The starting design was a 90-residue helical minibinder, set against a bacterial adenylyl-sulfate kinase. Its structures and every effect on binding described here were a prediction model's estimates, and none was measured.

Target: MSTTPKQYAGYTVWLTGFSGAGKTTIAHRLSATLTSLAHPVEVLDGDAIRASLSKGLTFSREDRCENILRLGFVSELLSRHGVGVIVSAISPYRSARDMVRGRIPNFIEVHVKCSIGECERRDVKGLYKKVRAGEISHFTGIDDPYEEPADPEVTCCTELETVEESTAKICAELIRRKLITVPPGSLHES

Starting design: MSKLEELARKYEELKRRFRRARTVEEYEELLRELERLADEAERVREEEGGSKAFKRLEFRIAKLQFAAYVRLRREERRERRRRGGGEEED

Predicted structure:
């Protein structure tokens, strides 16, 4: 049979950073790029997950950590079956991210780095304006902490680089680990 | 000269060739040579105990692999348009 399906090593690209740092934009561009290379991909968006799997969780430290762990559980399940998982979530607590890292083979932590001042200037969702008006509390980077990754595999400084440059850095790390190939089509064929 | 320095020189030569490259054939050759360099760098790193400097070089090699692939795909589309004339693809 010449039609044996390709088998892909699974992986997880975990995008962490402030609201407005560029995580969702990078996630979508990376997803499109990996799809063009014929890799199966899934994007797990923290906001979307809070409307479903994590419905009812608050923004307390305990519930933010629980949300990180739930995202990690789904990511491990998908990646063990050869899916490229892209997580887009603030995920502010290092200990919870490190627990997820410990569970997932081929875990790539990406710090989507953008100063809180620039994220607030962008204010792409209007949330910073509401925080400053007192309408929202427990906002990461303003009145709740963000714990930067200590040793991320990739840092994307979105104040200094385009989404194309950020995506290229993430793809380069996947290539370096032999989790994707360019040109496509050689993985698991010989 | 150290093995790391030798590998870095090979990388810089391929980077110079990348800047000059224009044709599908040139990008295909660069990708083959970059893959060989990436494999060599990995072998040397494992022999020498896995320093961060080797991993940084391997990452630079991988970045150039991706950049060359992007240009290859763009040039392949341009050549097809010139030859085909009437066919359109997104």
């Amino acid at each position: 049979m010449s039609t044996t399906p390709k088998q892909y090593a699974g992986y997880t690209v975990w995008l962490t950073g402030f609201s407005g740092a560029g995580k969702t934009t990078i996630a979508h561009r990376l997803s499109a790029t990996l799809t063009s290379l014929a890799h199966p991909v899934e994007v797990l968006d923290g906001d979307a997950i809070r409307a479903s799997l994590s419905k009812g969780l608050t923004f307390s430290r305990e519930d933010r950590c629980e949300n990180i762990l739930r995202l990690g559980f789904v990511s491990e399940l998908l990646s063990r079956h050869g899916v490229g998982v892209i997580v887009s979530a603030i995920s502010p607590y290092r200990s919870a991210r490190d627990m997820v890292r410990g569970r997932i083979p081929n875990f790539i932590e990406v710090h989507v780095k953008c100063s809180i001042g620039e994220c607030e200037r962008r204010d792409v969702k209007g949330l910073y304006k509401k925080v400053r008006a007192g309408e929202i509390s427990h906002f990461t980077g303003i009145d709740d902490p963000y714990e930067e990754p200590a040793d991320p595999e990739v840092t994307c400084c979105t104040e200094l680089e385009t989404v194309e440059e950020s995506t290229a850095k993430i793809c380069a790390e996947l290539i370096r680990r032999k989790l994707i190939t360019v040109p496509p089509g050689s993985l698991h064929e010989s | 000269m150290s093995k790391l320095e030798e590998l870095a020189r090979k990388y810089e030569e391929l980077k110079r060739r990348f800047r000059r490259a224009r044709t599908v054939e040139e990008y295909e050759e660069l990708l083959r040579e970059l893959e060989r360099l990436a494999d060599e760098a990995e072998r040397v790193r494992e022999e020498e105990g896995g320093s961060k400097a080797f991993k940084r070089l391997e990452f630079r090699i991988a970045k150039l692999q991706f950049a060359a692939y992007v240009r290859l795909r763009r040039e392949e589309r341009r050549e097809r348009r010139r030859r085909g004339g009437g066919e359109e693809e997104d």

The binder's third helix lay along a helix near the target's C-terminus. Binder E58 rested against target R176, F59 against K169, A172 and E173, A62 against A172, I175 and R176, and K63 against A172. Further along, binder F66 met target T33, A168, C171 and I175, while Y69 reached L37 and V182. From the binder's second helix, D39 and E42 formed salt bridges with target K178, and R45 sat near the like-charged target R176.

## Trial 1: A62M

When we introduced A62M, we saw far looser predicted binding. The alanine had nestled against target A172, I175 and R176; with methionine, the binder could not be placed reliably. Presumably the helices sat too close here for a longer side chain.

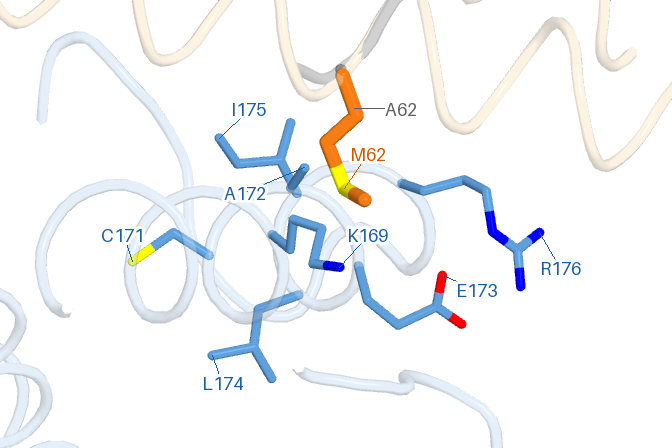
A62M laid onto the earlier pose near target A172, I175 and R176, with the old side chain gray, the new one orange and target residues blue. Here and below, any dashes link polar atoms that lie close in one sampled model; the text follows the consensus of the predictions, so the two can differ.

## Trial 2: L31F

Under L31F, the modelled interface became much weaker. This second-helix leucine had only grazed target V182, yet phenylalanine left the binding arrangement uncertain. The ring may have crowded the target's loop or the binder's own helices.

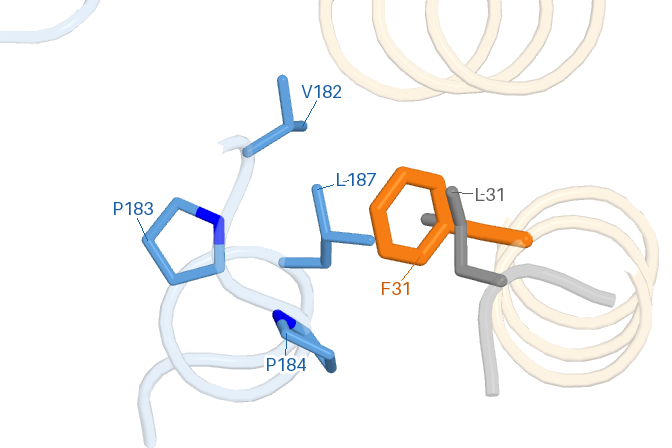
L31F beside target V182, P183 and P184.

## Trial 3: K63Y

K63Y against the starting design gave the predicted advantage to the variant, which became the best design so far. Lysine had touched only target A172, whereas tyrosine also lay against A168 and K169. The larger side chain probably covered this alanine-rich surface more fully.

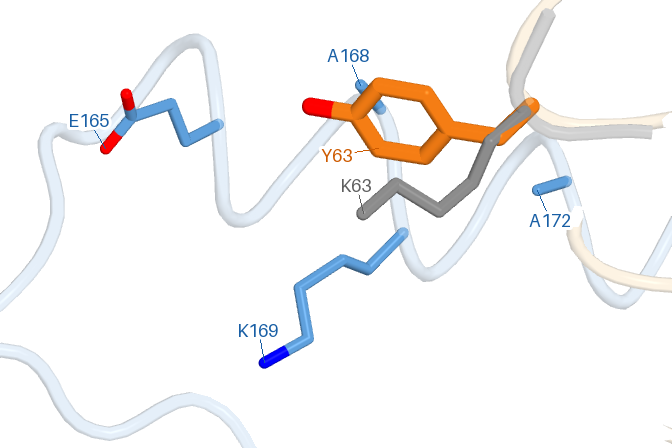
K63Y with target E165, A168, K169 and A172.

## Trial 4: E28R and F59Y

Upon E28R and F59Y together, the complex was predicted to form more readily, and both were kept. Y59 retained phenylalanine's contacts with target A172 and E173 and added a hydrogen bond to the K169 backbone. Position 28, in the binder's second helix, made no lasting target contact before or after. The hydrogen bond was a plausible explanation, but neither substitution was tested alone.

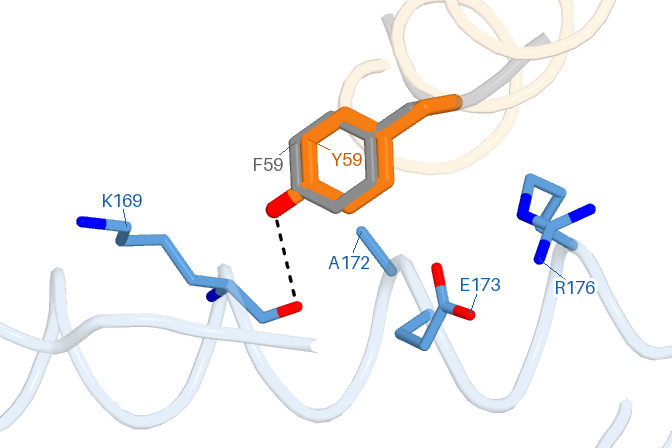
F59Y with target K169, A172, E173 and R176.

## Trial 5: L31Q

With L31Q, we saw looser predicted binding than for the best design so far, so leucine stayed. By now L31 rested against target P183, whereas glutamine only brushed V182 and P183. A polar amide was probably a poorer partner for this nonpolar loop.

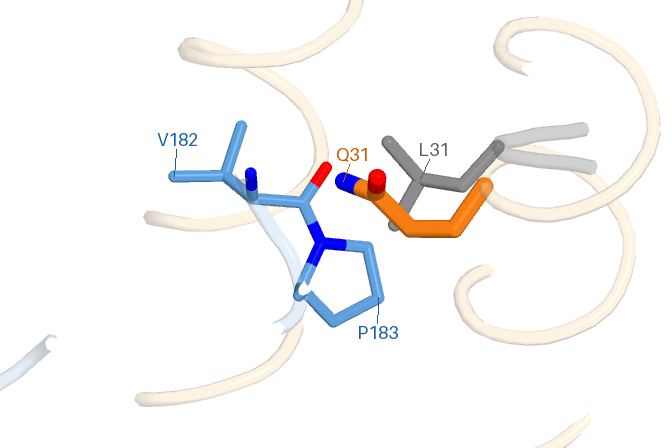
L31Q beside target V182 and P183.

## Trial 6: E58D

Under E58D, the computed interface became far weaker. Aspartate still touched target R176, and binder R28 and L72 gained contact with target G185, but binder D39 lost its salt bridge to target K178. The charge was unchanged, so the shorter reach may have unsettled the fit.

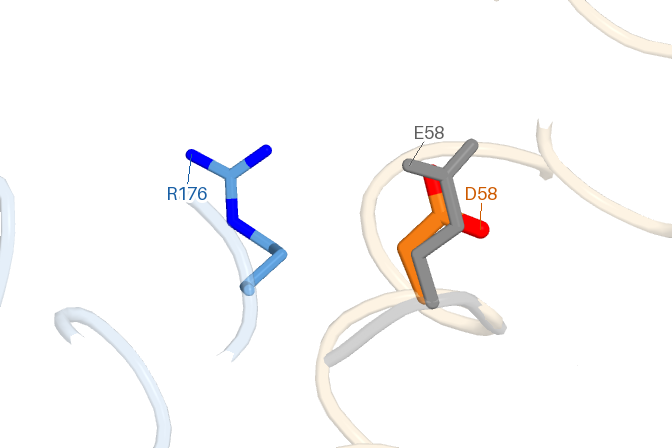
E58D beside target R176.

## Trial 7: L31V

L31V against the best design so far left the latter with a large predicted advantage. Valine met target P184 instead of P183, and binder Q65 settled against target V182. Being nonpolar was apparently not enough, and leucine's length and shape seemed to matter.

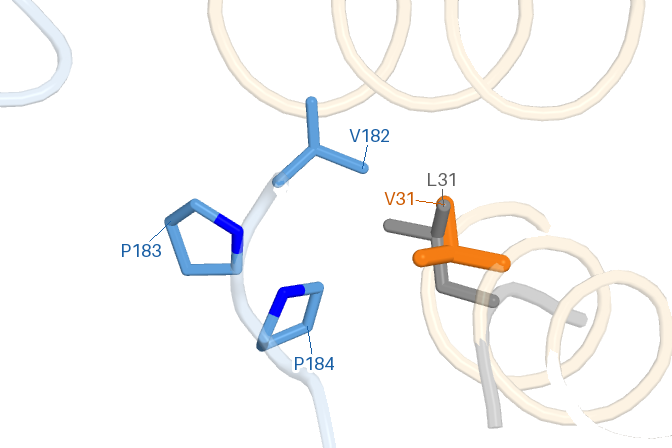
L31V beside target V182, P183 and P184.

## Trial 8: E58Y

Upon E58Y, the complex was predicted to form far less readily. Glutamate had lain against target R176, but tyrosine yielded no trustworthy placement of the binder. A bulky, neutral ring probably suited this spot poorly in both shape and charge.

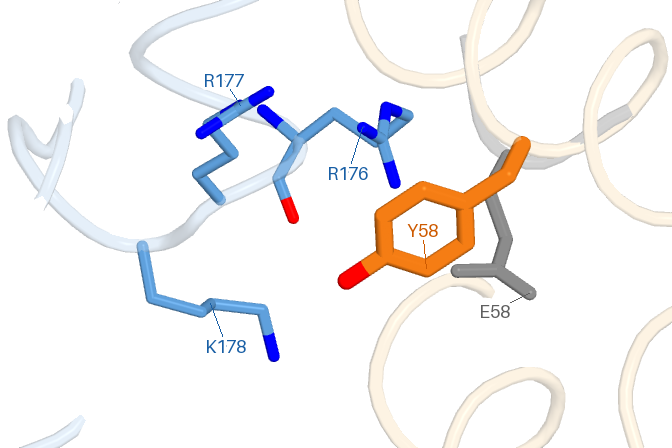
E58Y laid onto the earlier pose near target R176, R177 and K178.

## Trial 9: Y63F and L72K

When we introduced Y63F and L72K, predicted binding became much looser. Phenylalanine kept tyrosine's contacts with target A168, K169 and A172. At position 72, in the binder's third helix, lysine lost leucine's faint touch on target P183. The whole binder also shifted, and we could not assign the loss to either substitution.

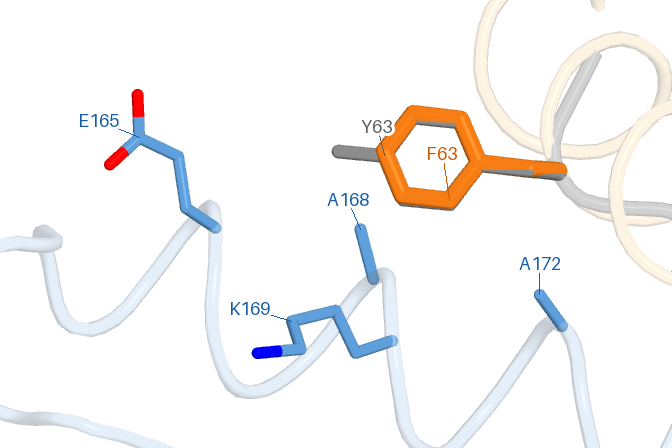
Y63F with target E165, A168, K169 and A172.

## Trial 10: E12R

Under E12R, the interface was predicted to become stronger, and the substitution was carried forward. This first-helix position had no stable contact with the target as either glutamate or arginine, so the contacts did not explain the gain.

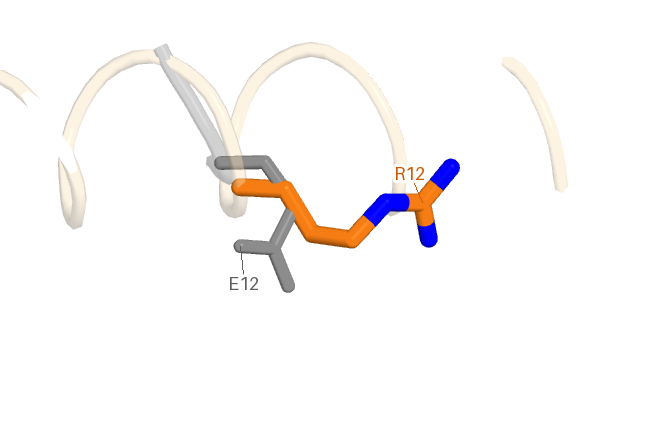
E12R, with no target residue close enough to be drawn.

## Trial 11: E58Q

E58Q against the best design so far put the variant far behind in predicted binding. Glutamine still touched target R176, and binder R28 reached target G185, but binder E42 lost its salt bridge to target K178 and binder Y69 lost contact with target P184. Taken with aspartate and tyrosine, this suggested that position 58 needed both glutamate's length and its charge.

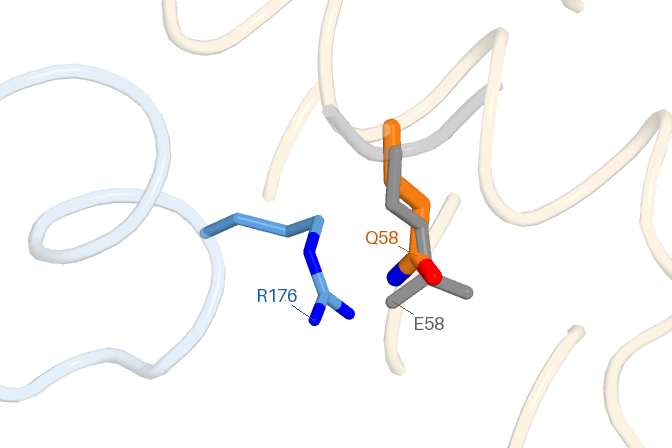
E58Q beside target R176.

## Trial 12: K55E

Upon K55E, the modelled complex formed more readily, and glutamate was kept. Both side chains at this third-helix position only skimmed target R176. Replacing a positive charge with a negative one near that arginine may have eased repulsion, though no salt bridge appeared.

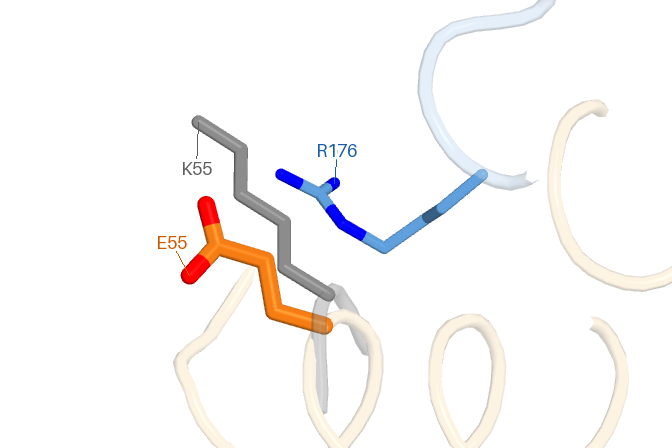
K55E near target R176.

## Trial 13: Y59N and A62V

With Y59N and A62V, we saw far looser predicted binding. Y59 had hydrogen-bonded to the backbone of target K169, and A62 had fitted against target A172, I175 and R176; the variant had no dependable docked position. Losing the ring, crowding the alanine's space, or both could have been responsible.

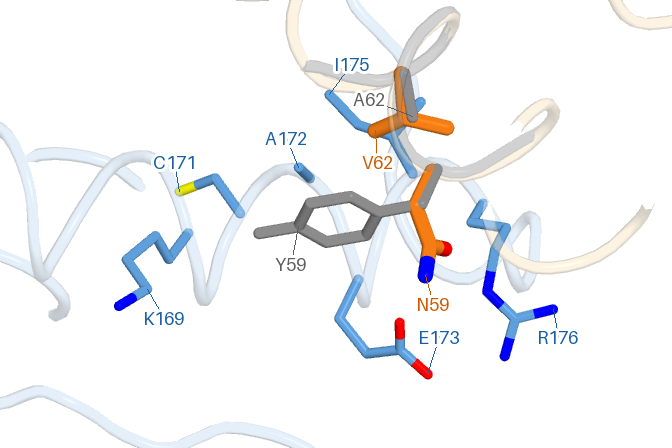
Y59N and A62V laid onto the earlier pose near target K169, A172, E173, I175 and R176.

## Trial 14: Y69E

Under Y69E, the predicted interface became much weaker. Tyrosine had spanned target L37, V182, P183 and P184, while glutamate reached only V182. A smaller, charged side chain was presumably a poor cover for this hydrophobic patch.

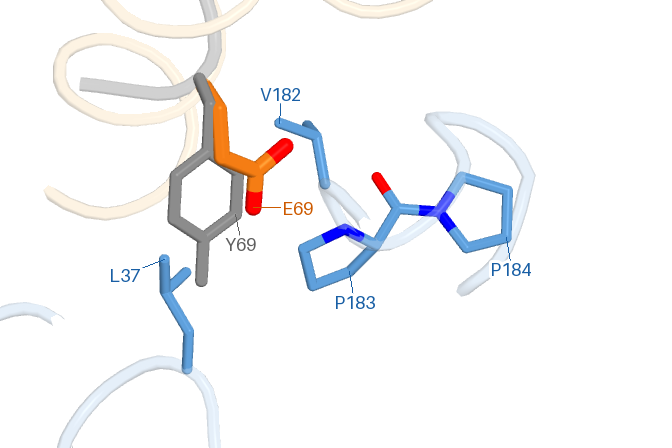
Y69E with target L37, V182, P183 and P184.

## Trial 15: Y63R

Y63R against the best design so far was roughly a tie in predicted binding, and tyrosine stayed. Arginine gave up target A168 but still lay against K169 and A172. Its long chain and flat tip may have stood in for the ring.

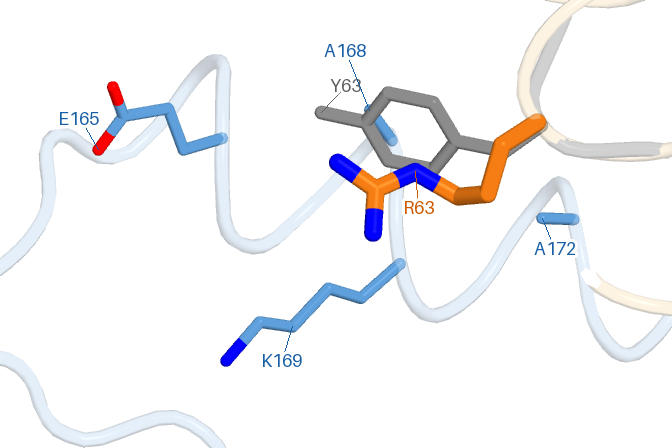
Y63R with target E165, A168, K169 and A172.

## Trial 16: Q65L

Upon Q65L, the complex was predicted to form much less readily. This third-helix glutamine had lightly touched target I175 and V182, while leucine sat more firmly against V182 alone. That seemingly suitable hydrophobic contact did not account for the loss.

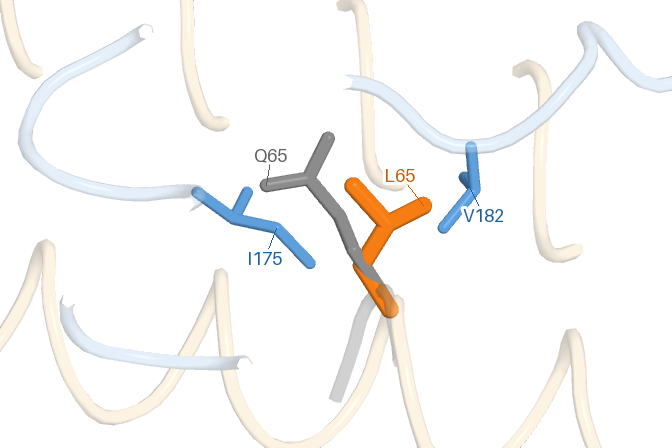
Q65L beside target I175 and V182.

## Trial 17: E42A

When we introduced E42A, predicted binding held about steady, and glutamate was retained. Alanine gave up the salt bridge to target K178 and made no lasting contact in its place. That bridge apparently contributed little, perhaps because binder D39 also paired with the same lysine.

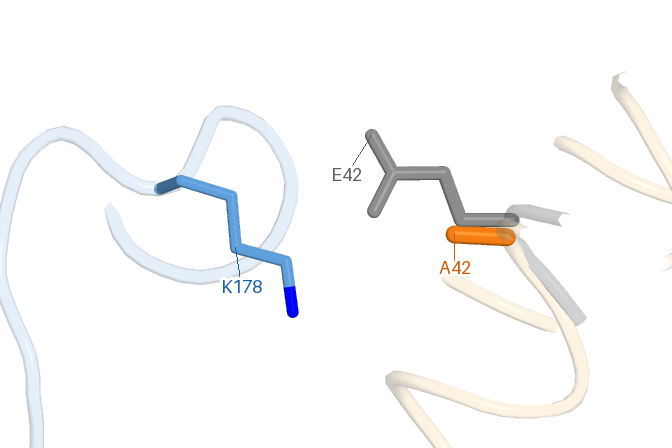
E42A near target K178.

## What the predictions favored

The best design overall came from trial 12 and carried E12R, E28R, K55E, F59Y and K63Y. Its predicted binding was far better than the starting design's, and its interface was modelled with confidence.

Final design: MSKLEELARKYRELKRRFRRARTVEEYRELLRELERLADEAERVREEEGGSKAFERLEYRIAYLQFAAYVRLRREERRERRRRGGGEEED

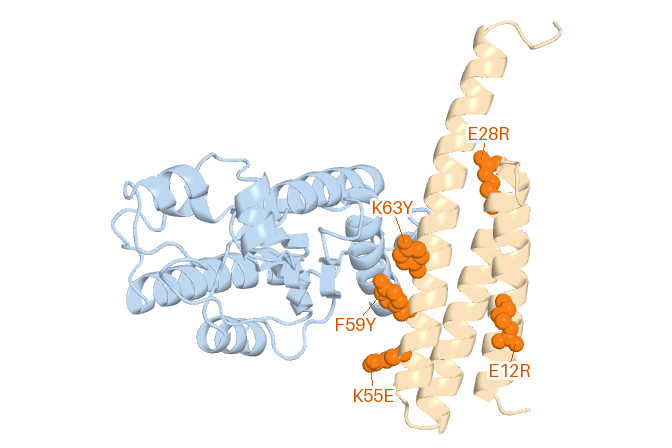
The final complex, with the target pale blue, the binder pale orange and side chains that differ from the start as orange spheres.

The predictions favored a binder helix lying close along target A168 to R176, with a small alanine at binder position 62 and large side chains around it. These were tyrosine at 59, whose hydroxyl could reach the target backbone, tyrosine or arginine at 63, and phenylalanine at 66, which was never varied. The target's hydrophobic patch of L37 and V182 to P184 was best served by binder Y69 and L31.

Near target R176, the predictions favored glutamate specifically at binder position 58, and glutamate over lysine at 55. Binder D39 and E42 paired with target K178, although E42 appeared dispensable. The changes to avoid were added bulk at 62, a negative charge in place of the ring at 69, leucine at 65, and any of the replacements tried for L31 or E58.